# An antibody Fv against a bacterial DUF86 protein

The surface this antibody covers is mostly helical, with exposed hydrophobic side chains set among polar ones and an adjoining loop that offers backbone groups for hydrogen bonding. It belongs to a bacterial DUF86 domain-containing protein. All structures and binding outcomes here come from computation, and none has been measured.

Target sequence: MELLQKLKLLEENISILENIKEHVKLEDITANKRYEWELRYGLFESIQIIIDVSCKVTSYYNLGNPKNYRECIELLGKFNYINASHIKKYISMIGLRNLLIHEYATIDSEKLYDFLNSIDDFKNFIEEIRSNI

Starting Fv: VH: QVQLQQSGPELVRPGVSVKISCKGSGHTEDDAGSHWVRQSHVKSLEWIGVIAEDLDYINYNQRFKGKATMTVDKSSSTAYLELARLTSEDSAIYYCSRELEENDEKTAYWGQGTTLTVSS VL: DIMLTQSPLSLPVSLGDQASISCRSSQGLLDPNGYSFLEWYLQKPGQSPKLLIYKDSNRASGVPDRFSGSGSGTDFILKISRVEAEDLGVYYCFQIFDKTATFGGGTKLEIK

Computed backbone of the complex, before any changes:
């Protein structure tokens, strides 16, 4: 029940990110700090939800004792809650999250805009979790 | 856990290139990338750049563009720093580092350093 | 580039003393979420730098609670409540807020 609420929040974030991808151009990101903040936070929050869900599913089904976010995702793949072939992609989202919050201003606007391509991975995660919980 | 092992010391003549390696014993997909830093007696610590190949992201300090080239071999968990057209000003200790956040705590891992001496 | 200026350059102390090290940034390091992108490192002789503090006030994994950081966007302080022998070495501040990361010049913590 609580997991489904988090997945719904992730779907809402994905809808916002899709709207940005469709209607906000790169020059708008460059020219307007508010668009840049919305994009950064939208990406960050979506990944944070994925991490939270991964570790909650691991705990709820007693899949192991993960020591970090990466191990939460690995356990989900090991026990078939997500597609094992997607594990590396989902782990790389942790790297993106860390890049967004630790190197906040070093990412140029073109590269930041390219991270919208992660939307498909966010959708895959939702579908895989829902199919297996 | 991540452990970073760098290649050994280099003594080279001016004008050549050198390639320094930094091999990790862990994964790289969940960190903020591999950083390169150098330390000399004159300038102390200087940041060279960061590479996060899984994210197709690379950022060089402007002062090292054209001098330094960072690459990653994911199959061996090894980051590389190539330095071109070496001069005595490039003599320094070169470090690689990776940052990882675990359970809402940040950890940084540093290689042992690679001493580069460019003879005159 | 963002310039980081540390003071003092050398800080002689007795063991058990409180120590304070200052780092001033040429521009603000505060993001919209209220995080200051400043880090503190300790480098002991013959060793690689070791992360102590990130985002101006968060201790890195395994760092004792006698280390604390604080800051106000451009002015940052690292405090050591009770200096121990293993705390001796050179302290560097570091920022990666703008496109080019930079280090401060260092502060040597040494015995009187």
């Amino acid at each position: 029940m609580e997991l489904l609420q988090k997945l719904k929040l992730l779907e809402e974030n994905i809808s916002i990110l899709e709207n940005i991808k469709e209607h906000v151009k790169l020059e708008d990101i460059t020219a307007n700090k508010r668009y840049e903040w919305e994009l950064r936070y939208g990406l960050f929050e979506s990944i944070q939800i994925i991490i939270d869900v991964s570790c909650k599913v691991t705990s709820y089904y007693n899949l192991g004792n993960p020591k970090n976010y990466r191990e939460c995702i690995e356990l989900l793949g090991k026990f078939n809650y997500i597609n094992a072939s997607h594990i590396k992609k989902y782990i790389s989202m942790i790297g993106l999250r860390n890049l967004l919050i630790h190197e906040y201003a070093t990412i140029d606007s073109e590269k930041l805009y390219d991270f919208l391509n992660s939307i498909d991975d966010f959708k895959n995660f939702i579908e895989e979790i829902r199919s297996n919980i | 856990q991540v452990q970073l092992q760098q290649s050994g010391p280099e003594l080279v003549r001016p004008g050549v290139s050198v390639k320094i390696s930094c091999k990790g014993s862990g994964h790289t997909e969940d960190d903020a990338g591999s950083h390169w830093v150098r330390q000399s007696h004159v300038k102390s610590l200087e940041w060279i750049g960061v590479i996060a190949e899984d994210l197709d992201y690379i950022n060089y300090n402007q002062r090292f563009k054209g001098k330094a080239t960072m690459t990653v071999d994911k199959s061996s968990s090894t980051a590389y720093l190539e330095l071109a057209r070496l001069t005595s000003e490039d003599s320094a200790i070169y470090y690689c580092s990776r940052e990882l956040e675990e359970n809402d705590e940040k950890t940084a891992y540093w290689g042992q350093g690679t001493t580069l001496t460019v003879s005159s | 580039d963002i310039m980081l200026t540390q003071s003092p350059l050398s800080l002689p102390v007795s063991l058990g003393d409180q120590a304070s090290i200052s780092c001033r940034s040429s521009q603000g390091l505060l993001d919209p979420n209220g995080y200051s992108f400043l880090e503190w490192y300790l480098q002991k002789p013959g060793q690689s730098p070791k992360l102590l503090i990130y985002k101006d006030s968060n201790r890195a994994s395994g760092v004792p609670d006698r280390f604390s950081g604080s800051g106000s966007g451009t002015d940052f302080i690292l405090k050591i409540s009770r200096v121990e022998a293993e705390d001796l070495g050179v302290y560097y501040c570091f920022q990666i807020f703008d496109k080019t990361a930079t280090f401060g010049g260092g502060t040597k913590l040494e015995i009187k």

Residues are numbered sequentially along each chain, with no antibody numbering scheme. Binder residues are marked VH or VL, and all others belong to the target.

At the start, VH CDR-H2 lies against the target's Leu96, Leu99 and Phe115, while CDR-H3 reaches Arg97 and His102. VL meets Trp37 and the stretch from Ile101 to Glu103. Each variant is made from the best design so far, called the parent, and ranked against it by prediction.

## 1. VL phenylalanine 37 to leucine

VL Phe37, in CDR-L1, packs on the target's Ile101 and His102. With leucine there, the variant ranks lower.

It yields no reliable pose, so its contacts are unknown. This parent may depend on the broad ring for support where the target's helix ends.

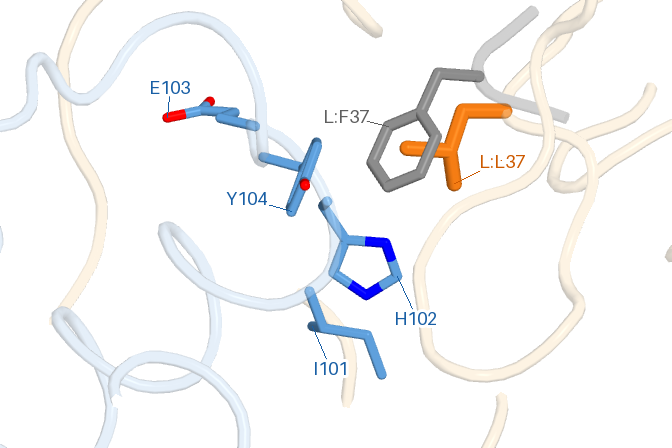
VL phenylalanine 37 to leucine beside Ile101 through Tyr104, with the old side chain gray, the new one orange and target residues blue. Throughout, dashed lines are the polar contacts of just the one model drawn; only those that persist from model to model count as bonds in the text.

## 2. VH aspartate 30 to asparagine and VL proline 32 to leucine

VH Asp30, in CDR-H1, touches Ile94 and forms a backbone hydrogen bond to Asn98. VL Pro32, in CDR-L1, rests on Trp37. Together the substitutions rank lower.

The binding arrangement becomes uncertain. Losing the charge or the proline's rigidity could unsettle a loop, but the two effects cannot be separated.

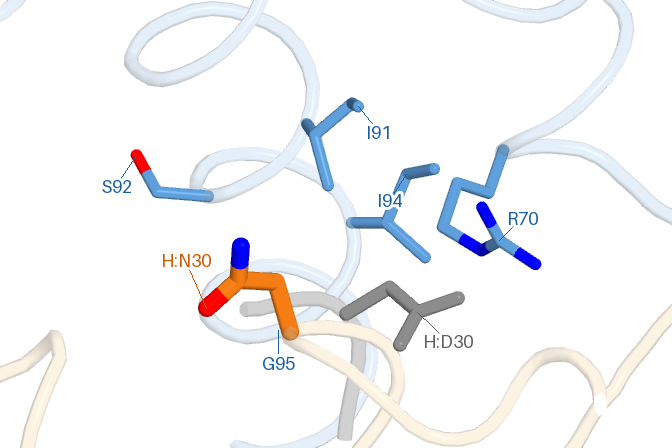
VH aspartate 30 to asparagine, with the target's Arg70, Ile91, Ile94 and Gly95.

## 3. VH leucine 55 to tyrosine

VH Leu55, in CDR-H2, sits against Leu96, Leu99 and Phe115, and its backbone hydrogen-bonds to Lys111. Tyrosine ranks lower than the parent.

No dependable complex emerges. A larger ring tipped with a hydroxyl plausibly fits this hydrophobic patch less well than leucine.

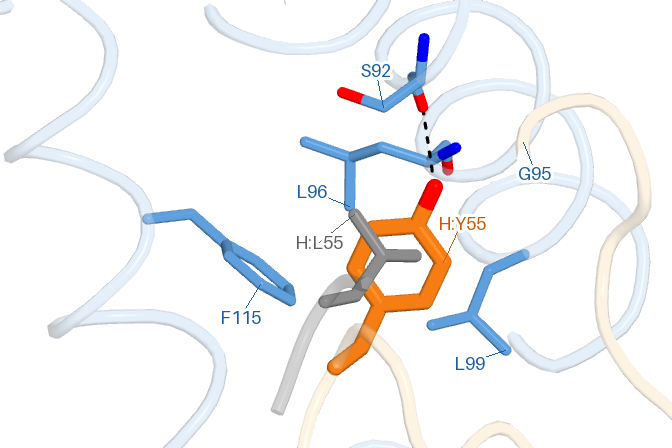
VH leucine 55 to tyrosine, with the target's Leu96, Leu99 and Phe115.

## 4. VL phenylalanine 37 to valine

Valine replaces the VL ring that lies on Ile101 and His102. The result ranks lower.

Again the pose is unresolved. Valine is shorter than leucine, which fits the idea that this parent needs bulk here.

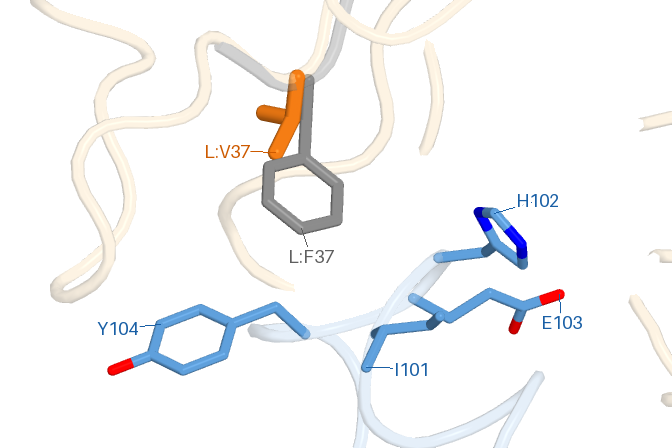
VL phenylalanine 37 to valine, laid onto the parent's pose near the target's Ile101 through Tyr104.

## 5. VH aspartate 54 to phenylalanine

VH Asp54, in CDR-H2, only grazes Ser92. This variant ranks higher and becomes the parent.

The ring also makes little contact with Ser92, and the changes lie elsewhere. VH Tyr57 and VH Asn59 gain hydrogen bonds to the backbone of Ile107 and Thr106, respectively, and VH Ala32 takes over from VH Leu55 in touching Leu99. Removing a charge beside a hydrophobic patch may let CDR-H2 settle better.

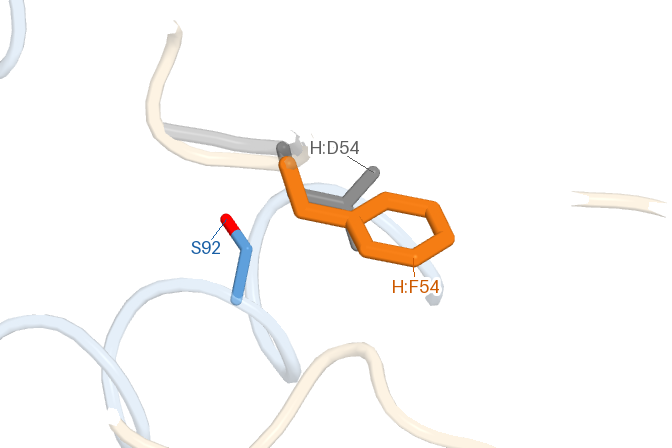
VH aspartate 54 to phenylalanine, with the target's Ser92.

## 6. VH phenylalanine 54 to serine and VL asparagine 33 to leucine

VH Phe54 brushes Ser92, and VL Asn33, in CDR-L1, brushes Tyr41. The double variant ranks far lower.

There is no trustworthy pose to inspect. Giving up the helpful phenylalanine is a likely contributor, though the VL leucine may share responsibility.

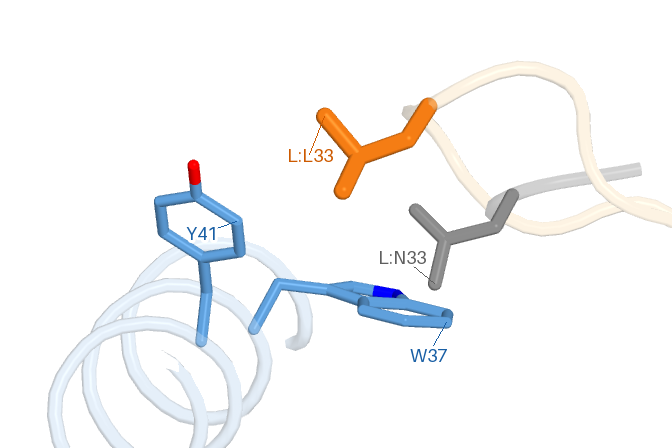
VL asparagine 33 to leucine, with the target's Trp37 and Tyr41.

## 7. VH aspartate 31 to glycine

VH Asp31, in CDR-H1, makes only slight contact with Gly95. Glycine ranks about level with the parent, which is kept.

The glycine lightly touches Gly95 and Asn98. The aspartate side chain apparently contributes little on balance.

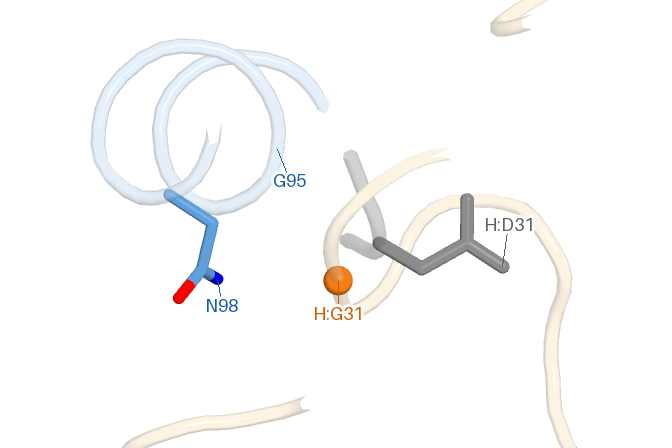
VH aspartate 31 to glycine, with the target's Gly95 and Asn98.

## 8. VL aspartate 31 to isoleucine

VL Asp31, in CDR-L1, packs against Tyr104. The isoleucine variant ranks lower.

Isoleucine still reaches Tyr104, but neighboring VL Pro32 no longer does. A bulky, branched hydrophobic residue may disturb the loop's shape.

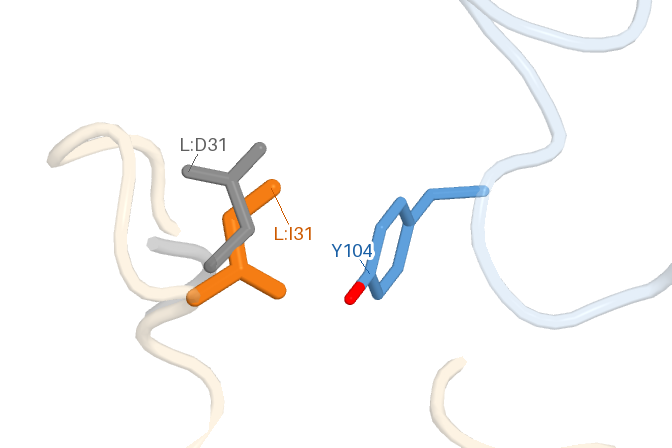
VL aspartate 31 to isoleucine, with the target's Tyr104.

## 9. VH aspartate 31 to tyrosine

Tyrosine replaces the VH aspartate that skims Gly95. It ranks higher and is carried forward.

The tyrosine itself hardly touches Gly95. VH Glu29 gains a backbone-to-backbone hydrogen bond with that residue, while VH Asp30 leaves Ile91. VH Glu101 trades its salt bridge with Arg97 for a backbone hydrogen bond. Since glycine made no real difference, the benefit probably involves the ring more than the lost charge, but these contacts do not show how.

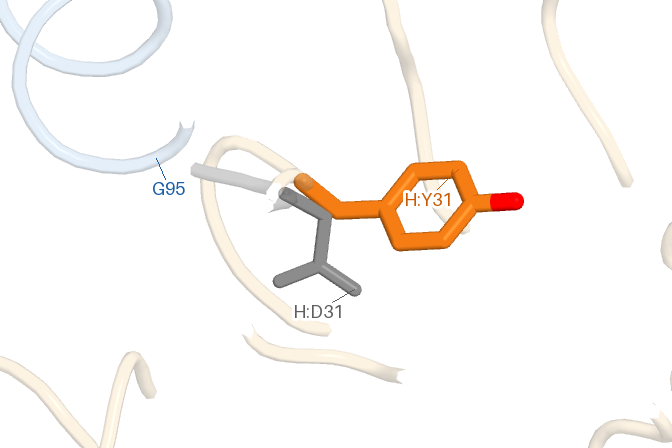
VH aspartate 31 to tyrosine, with the target's Gly95.

## 10. VL aspartate 31 to serine

Here serine takes the place of the VL aspartate lying against Tyr104. The ranking is essentially unchanged, and the parent stays.

Serine holds no steady target contact, and VL Asn33 loses a hydrogen bond to Tyr41. Taken with the isoleucine result, this suggests that being small and polar matters more here than touching Tyr104.

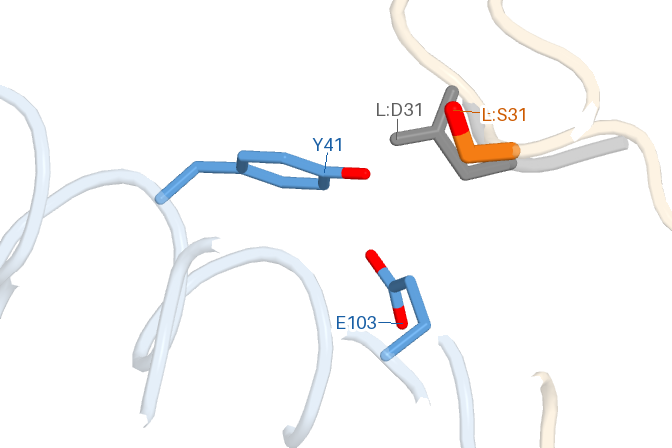
VL aspartate 31 to serine, with the parent laid onto the new pose near the target's Tyr41 and Glu103.

## 11. VH alanine 32 to glutamate

VH Ala32, in CDR-H1, fits against Asn98 and Leu99. Glutamate ranks lower.

It finds no lasting partner, and the loop's contacts shift. VH Tyr31 takes over Arg70 from VH His27 and Ile91 from VH Glu29, which also loses its bond to Gly95. VH Phe54 now packs on Ser92. A long, charged side chain probably cannot sit as close to the helix as a methyl group does.

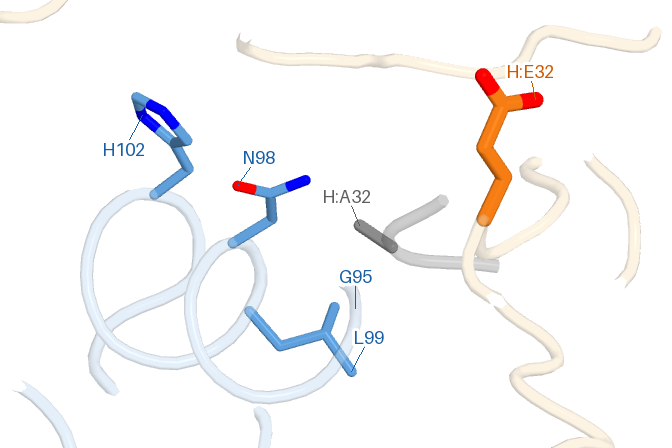
VH alanine 32 to glutamate, with the target's Gly95, Asn98, Leu99 and His102.

## 12. VL asparagine 33 to phenylalanine and VL isoleucine 96 to leucine

VL Asn33 touches and hydrogen-bonds to Tyr41, while VL Ile96, in CDR-L3, packs on Glu103. The pair ranks higher, and both enter the parent.

VL Phe33 packs on Tyr41 without the hydrogen bond. VL Leu96 keeps Glu103 and adds a backbone-to-backbone hydrogen bond with Tyr104. Aromatic packing or a better-seated CDR-L3 could explain the gain, but neither substitution is tested alone. The VH contacts shift as they do in variant 11, so that shift is unlikely to decide either outcome.

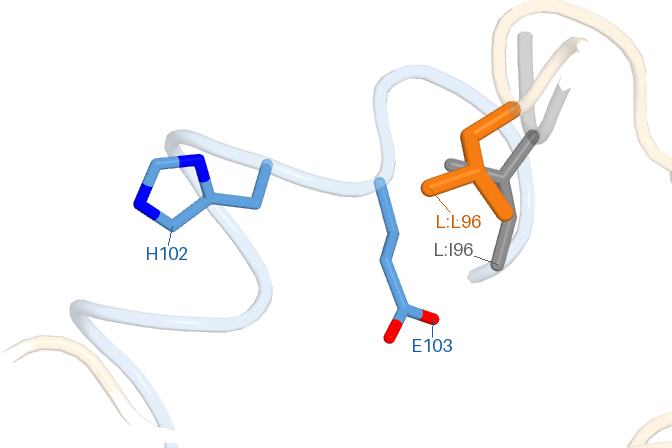
VL isoleucine 96 to leucine, with the target's His102 and Glu103.

## 13. VH tyrosine 57 to proline

VH Tyr57, in CDR-H2, packs on Thr106, Ile107 and Lys111 and hydrogen-bonds to the backbone of Thr106. With proline, the design ranks far lower.

The prediction settles on no convincing pose. Proline removes the ring and hydroxyl and constrains the backbone, so it probably costs both contacts and loop shape.

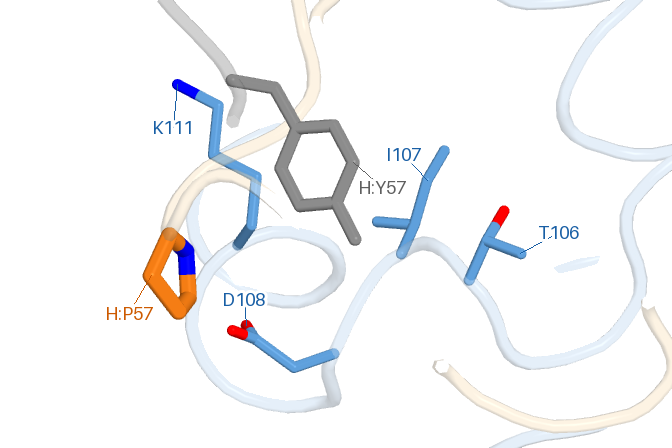
VH tyrosine 57 to proline, laid onto the parent's pose near the target's Thr106, Ile107, Asp108 and Lys111.

## 14. VH glutamate 101 to alanine

In the current parent, VH Glu101 of CDR-H3 forms a salt bridge with Arg97 and a hydrogen bond to His102. Alanine ranks higher, giving a new parent.

VH Ala101 packs on Ile94 and Asn98. VH Ala32 gains Gly95 and Leu99, and VH Tyr57 gains Asp108, while VH Tyr31 leaves Arg70 and Ile91. A small side chain may let VH approach the helix more closely. A salt bridge must offset the cost of stripping water from its charges, so it is not always a net benefit.

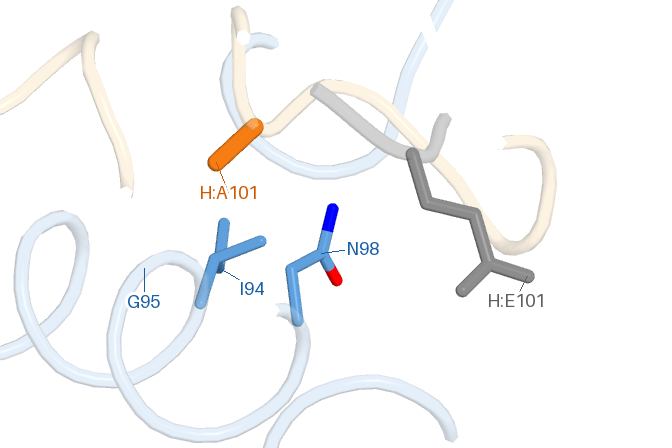
VH glutamate 101 to alanine, with the parent laid onto the new pose near the target's Ile94, Gly95 and Asn98.

## 15. VL phenylalanine 37 to leucine

VL Phe37 now touches Ile101, His102, Glu103 and Tyr104. In this parent, leucine ranks higher and is retained.

It gives up Ile101 but keeps the rest. VL Phe33 gains Phe44, and framework VH Trp47 gains Thr106. Hydrogen bonds from the VH Asp104 backbone to His102 and from VL Lys55 to the Ile101 backbone disappear. The same substitution ranks lower in variant 1, so context matters: with more support elsewhere, the smaller residue may allow a closer fit.

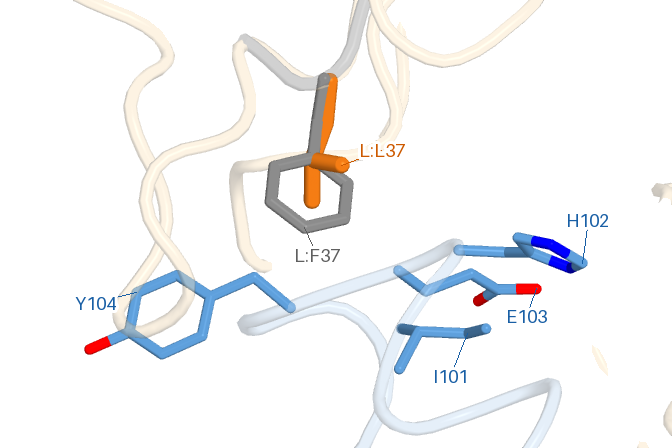
VL phenylalanine 37 to leucine, with the target's Ile101 through Tyr104.

## The resulting design

Variant 15 is the best overall, ranking far higher than the start with a confidently predicted interface. It carries VH Tyr31, Phe54 and Ala101, and VL Phe33, Leu37 and Leu96.

Final Fv: VH: QVQLQQSGPELVRPGVSVKISCKGSGHTEDYAGSHWVRQSHVKSLEWIGVIAEFLDYINYNQRFKGKATMTVDKSSSTAYLELARLTSEDSAIYYCSRELAENDEKTAYWGQGTTLTVSS VL: DIMLTQSPLSLPVSLGDQASISCRSSQGLLDPFGYSLLEWYLQKPGQSPKLLIYKDSNRASGVPDRFSGSGSGTDFILKISRVEAEDLGVYYCFQLFDKTATFGGGTKLEIK

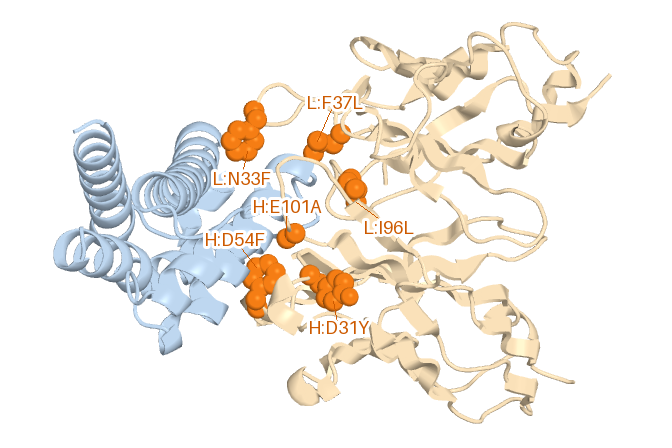
The final complex, with the target pale blue, the binder pale orange and side chains that differ from the start as orange spheres.

## What this target wants from a binder

The predictions favor hydrophobic cover from CDR-H2. In the final model, VH Phe54 lies across Ser92, Gly95, Leu96 and Leu99, VH Leu55 meets Leu96, Lys111 and Phe115, and VH Tyr57 packs and hydrogen-bonds along Thr106 to Asp108. Alanine is favored at VH 32 and 101, close to the helix, where Arg97 still finds a salt-bridge partner in VH Asp104. Tyrosine is preferred at VH 31 for reasons that remain unclear.

In VL, the favored combination places Phe33 against Tyr41 and Phe44, with Leu96 and its CDR-L3 neighbors bonding to the target's backbone from Tyr104 to Thr106. Position 31 suits a small polar residue. Position 37 suits a hydrophobic residue over His102, with leucine preferred only in the later background.

The predictions argue against glutamate at VH 32 or 101, aspartate at VH 54, tyrosine at VH 55, proline at VH 57 and isoleucine at VL 31, as well as valine at VL 37 in the starting design.